A minibinder against a histidine triad nucleotide-binding protein

The surface this binder covered was a short, largely hydrophobic helix and the loops around it, edged with charged side chains. It belonged to a histidine triad nucleotide-binding protein from a Clostridiaceae bacterium.

The target sequence was: MKTKEDCIFCKISSGDIPSKFVWSNEDVIAFHDMNPQAPVHVLLVPRHHSDNILDLAAEEEGRQVFSQLLAAVPRVADALGVSESGFRLIINTGKGGGQSVMHLHIHLVAGEGLSESIV

The 67-residue minibinder began as: GHYSSKEGIKIFFELKRLVDDPSDKKAGRAFLERYKEIYEELKNNPKLRALIYGFEVGEEKLKKLLQ

Every structure and every effect on binding described here came from a prediction model, not a laboratory test.

At the outset, in binder helix 1, S5, K6 and I9 lay over the target's D6 and I8, while F12 and F13 covered its D16 to P18. In binder helix 3, A50 met target F9, L51 met target I8 and I17, and Y53 followed target P18 to K20. Binder R49 and I52 reached target M34, with R49 also touching N35 and forming a salt bridge to D33. Each round started from the best design so far, which we will call the template.

The first round brought F13E+L51Y, and the design was predicted to bind far more loosely. Binder F13 had rested on target D16 and I17, and L51 on I8 and I17, but the variant could not be placed reliably. An acid beside D16 or a bulky ring in the leucine's space could each have been responsible.

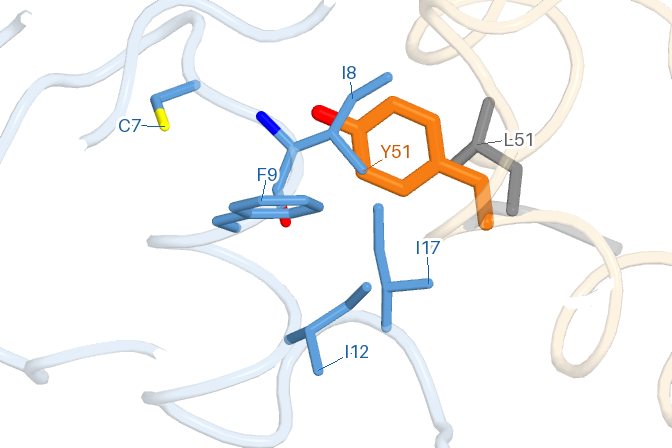
L51Y is overlaid on the earlier pose, with the old side chain gray, the new one orange, and target residues including I8, F9 and I17 blue. In every panel, a dashed line is a polar contact in that particular model; the text counts only contacts that most of the models share.

Adding F12Y in round two was expected to make binding much tighter. The tyrosine lay against target I17 and P18 just as the phenylalanine had, so the contacts did not explain what the hydroxyl added. This design became the template.

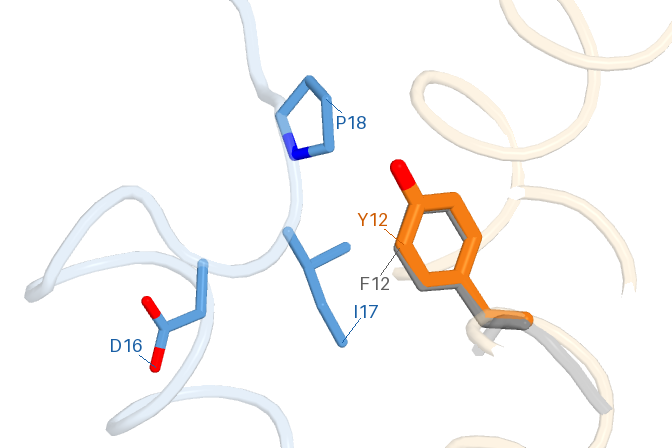
F12Y is shown with target D16, I17 and P18.

With K6R+F13W in round three, predicted binding went sharply downward. Binder K6 had touched target D6, and F13 had covered D16 and I17; now no dependable arrangement emerged. The larger indole may not have fitted, though the arginine was never tested separately.

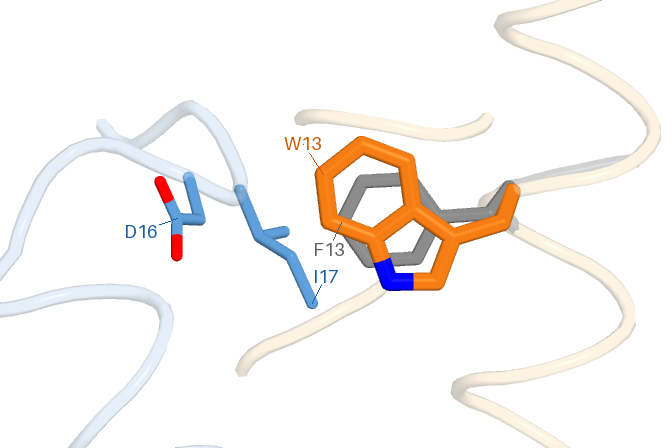
F13W is overlaid on the earlier pose beside target D16 and I17.

After R49A in round four, the computed affinity was much lower. In this template the arginine lay along target M34 and N35, without its original salt bridge. Alanine hardly reached either, and binder F13 also lost target I17. The long side chain apparently supplied useful packing.

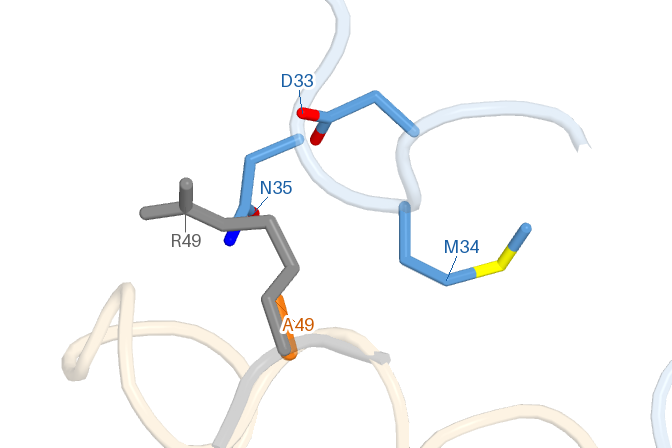
R49A appears with target D33, M34 and N35.

For round five's F13W+E56T, the modelled affinity declined steeply. Binder E56 had only grazed target M34, whereas F13 had sat against D16 and I17, and the variant found no convincing position. Tryptophan had now featured in two losses, which suggested a poor fit without isolating it.

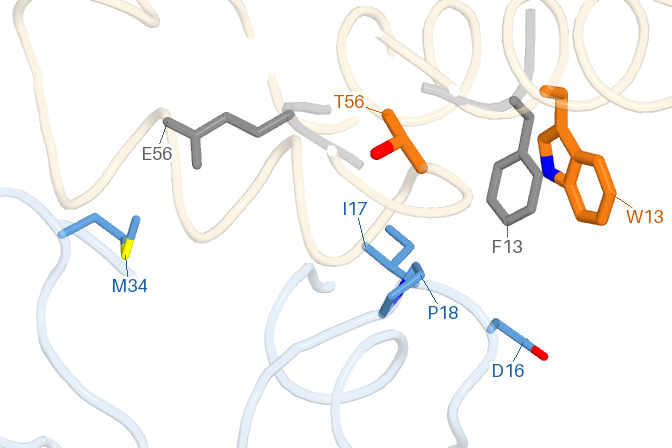
F13W+E56T is superimposed on the earlier pose near target D16, I17, P18 and M34.

The L48V+Y53K variant of round six was a far weaker predicted binder than the template. Binder L48 had merely brushed target I8, while Y53 had spanned P18, S19 and K20. The new complex was too uncertain to read. Losing the ring could have hurt, as could valine's poor suitability for helices.

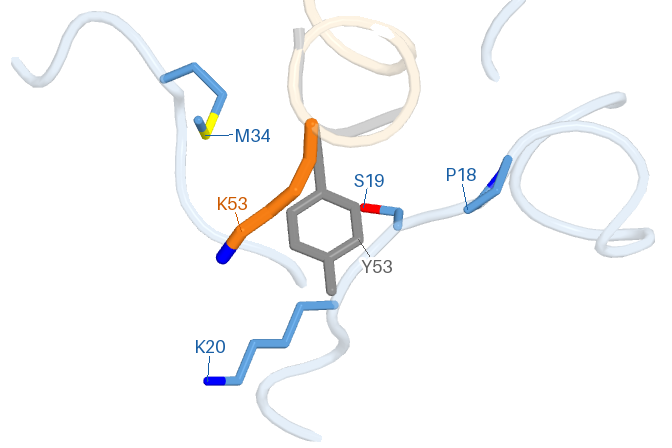
Y53K is overlaid on the earlier pose with target P18, S19 and K20.

As for F13K, in round seven, it was modelled as binding much more loosely. Packing against target D16 and I17 gave way to a positive charge near target K11, so lost hydrophobic contact and repulsion probably both contributed. Binder R49 regained its salt bridge to target D33, but that did not compensate.

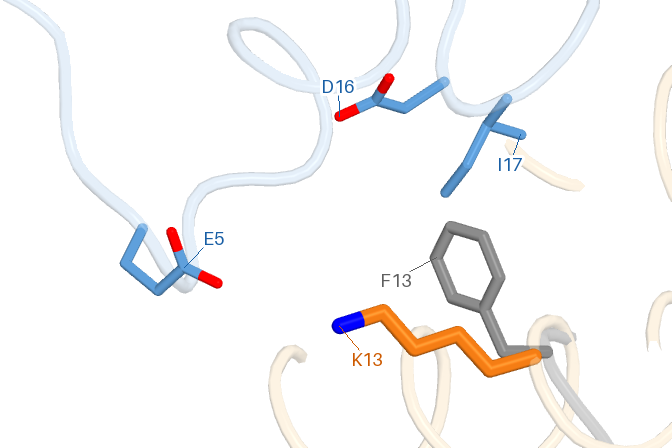
F13K is shown with target E5, D16 and I17.

Introducing A50W+Y53G in round eight was predicted to weaken binding greatly. Binder A50 had sat against target F9, and Y53 along P18 to K20, and no trustworthy pose remained. Tryptophan may have crowded the target helix, while glycine removed a ring and may have loosened the binder's own helix.

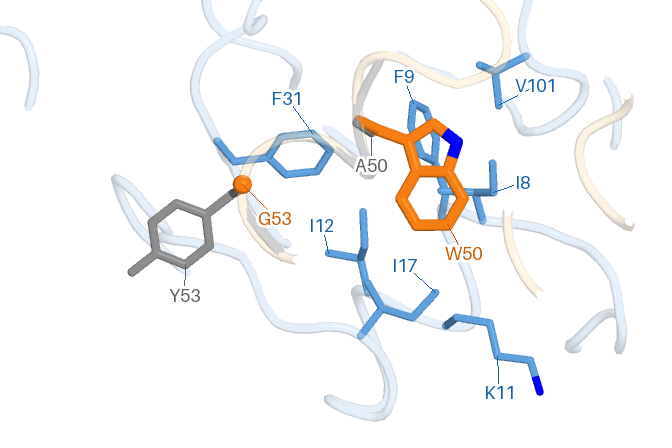
A50W+Y53G is laid over the earlier pose, with target residues including F9, I12, F31 and V101.

Round nine tried Y53M alone, and the predicted direction was steeply downward. Methionine kept target S19 and K20 but lost P18. Binder I9 gained target K11 and binder R49 paired with target D33, to no avail. Aromatic rings stack well on proline, and a flexible chain was probably a poor substitute.

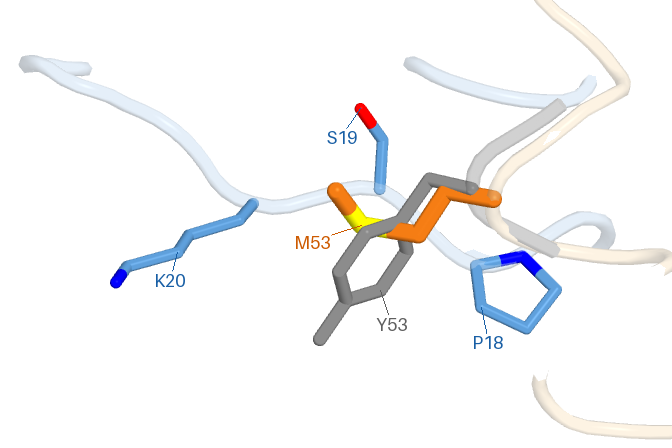
Y53M appears beside target P18, S19 and K20.

After S5Q+K47E in round ten, the predicted affinity was higher. Glutamine kept the serine's contact with target I8 and added a hydrogen bond to that residue's backbone. Binder K47 had leaned on target S100, whereas glutamate only skimmed I8, S100 and V101. The hydrogen bond was a tempting explanation, but neither replacement was tried alone. Both joined F12Y in the template.

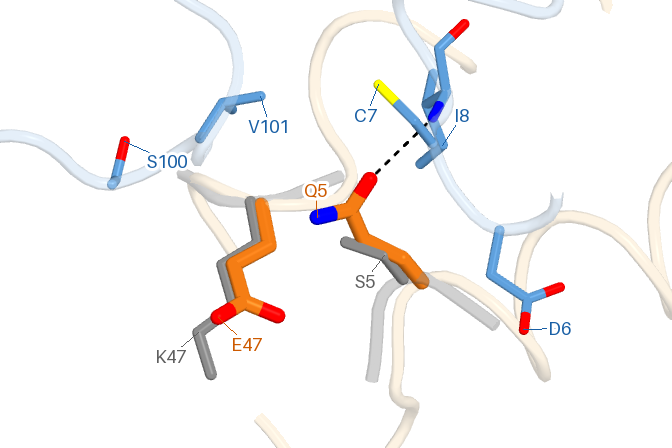
S5Q+K47E is shown with target residues including I8, S100 and V101.

For L48K, in round eleven, the computed affinity fell sharply. The leucine had scarcely touched target I8, yet the lysine variant had no reliable placement. Direct contacts did not explain this; perhaps the leucine helped hold the binder's helices together.

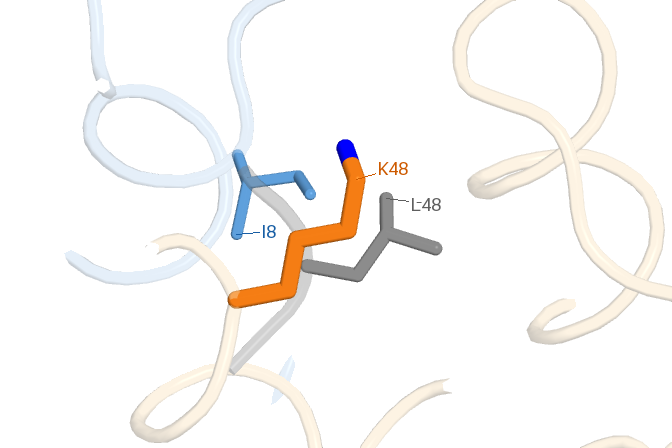
L48K is superimposed on the earlier pose next to target I8.

Round twelve's Y53S variant was a much weaker binder than the template in the prediction. Serine retained target S19 but lost P18 and K20. Binder G54 gained a backbone hydrogen bond with target P18, and binder R49 bridged to target D33, but these polar contacts seemingly could not replace the ring's broad surface.

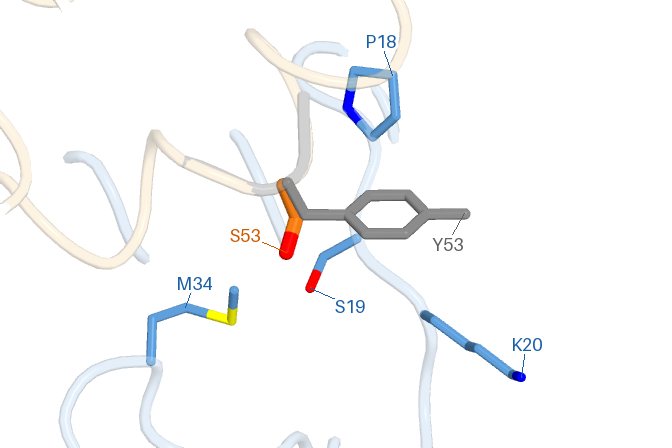
Y53S appears with target P18, S19, K20 and M34.

With L51E in round thirteen, the design was expected to hold the target far more loosely. The leucine had nestled against target I8 and I17, and with glutamate no credible complex formed. Burying a charge between two isoleucines was the likely cost.

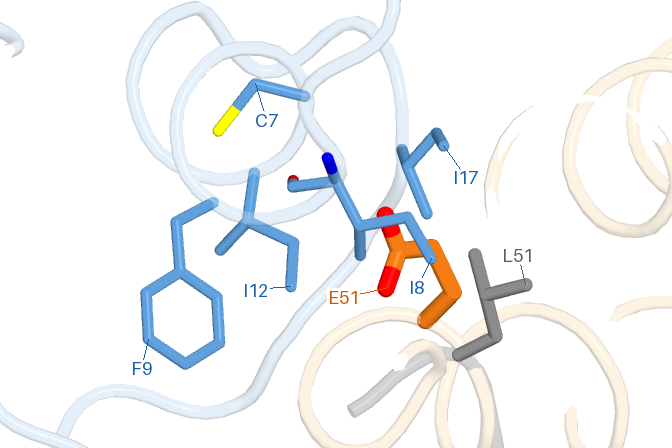
L51E is overlaid on the earlier pose among target I8, F9, I12 and I17.

Adding Y53K alone, in round fourteen, was predicted to make binding far weaker. The ring that had covered target P18 to K20 was gone, and the binder's position became uncertain. This replacement was therefore enough for a large loss without the L48V of round six.

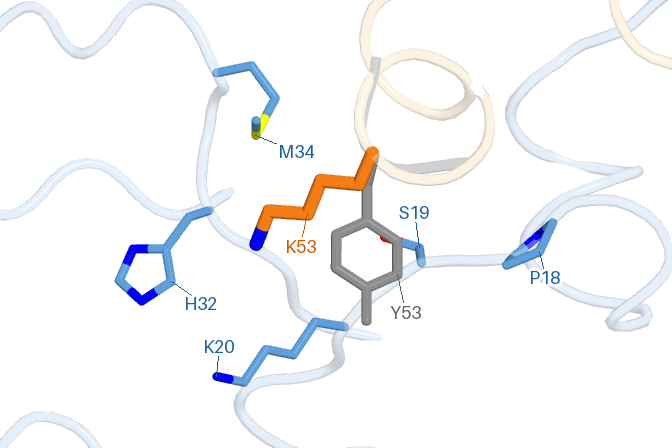
Y53K is laid over the earlier pose near target P18, S19, K20 and H32.

For Q5V in round fifteen, predicted binding moved in neither direction to speak of. Valine still rested on target I8 but could not make the backbone hydrogen bond. Either that bond mattered little or hydrophobic contact made up for it. The template kept its glutamine.

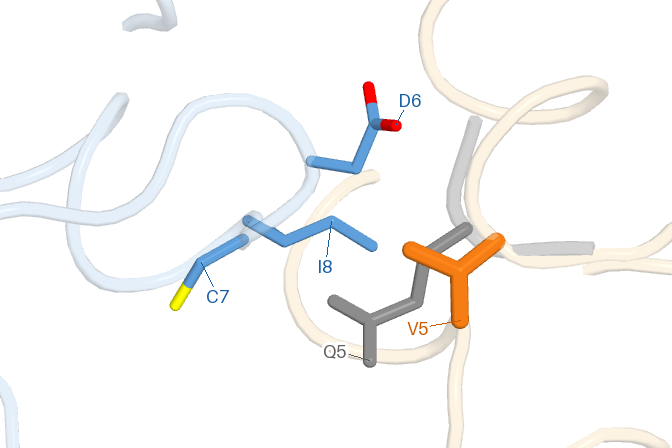
Q5V is shown with target D6, C7 and I8.

After I9V in round sixteen, the modelled affinity was lower. Isoleucine had touched target D6 and I8, whereas valine met K11 instead, and binder Q5 lost its hydrogen bond to target I8. Removing one methyl group may have shifted how helix 1 sat.

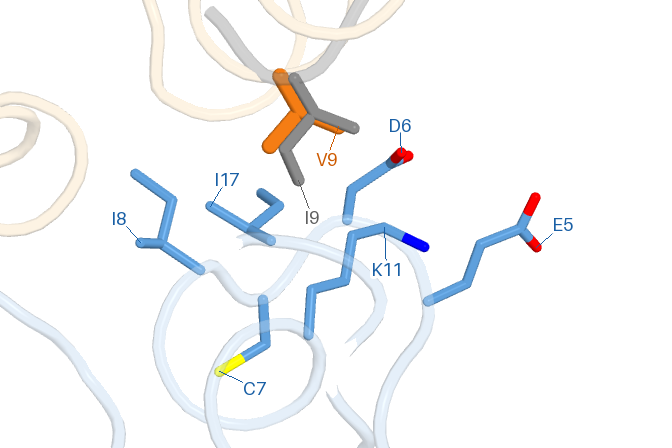
I9V appears with target residues including D6, I8 and K11.

The best design overall carried S5Q+F12Y+K47E and was predicted, in a confidently modelled complex, to bind far better than the starting design. Its sequence was: GHYSQKEGIKIYFELKRLVDDPSDKKAGRAFLERYKEIYEELKNNPELRALIYGFEVGEEKLKKLLQ

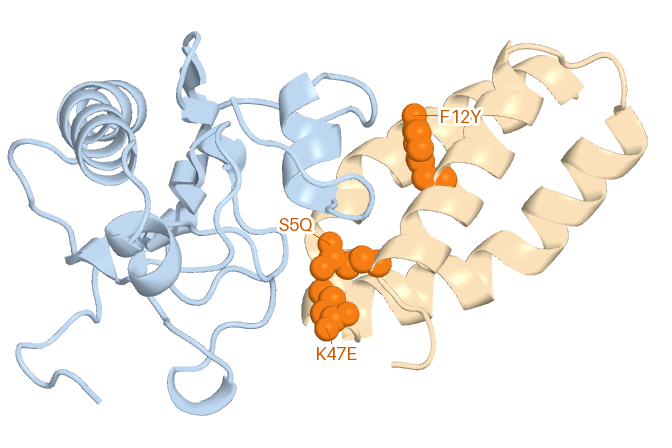
The whole final complex shows the target in pale blue, the binder in pale orange, and the side chains of S5Q+F12Y+K47E as orange spheres.

So what did this target want? The predictions favored aromatic rings along its loop from D16 to K20: tyrosine over phenylalanine at binder position 12, phenylalanine at 13, and tyrosine at 53, where methionine, serine and lysine all fell far short. Around target I8 they favored the aliphatic binder residues I9 and L51, with L48 nearby, and over target M34 and N35 they favored the long reach of binder R49. Binder position 5 accepted glutamine or valine, while glutamate at 47 was supported only as part of a pair.

The predictions argued against lysine at binder positions 13 and 48, glutamate at 51, and shorter side chains at 9 and 49. Extra bulk at 13, 50 and 51 also looked unwelcome, though it was tested only in combinations. Wherever the ring at 13 or 53 was lost, a salt bridge or hydrogen bond gained elsewhere did not restore predicted binding.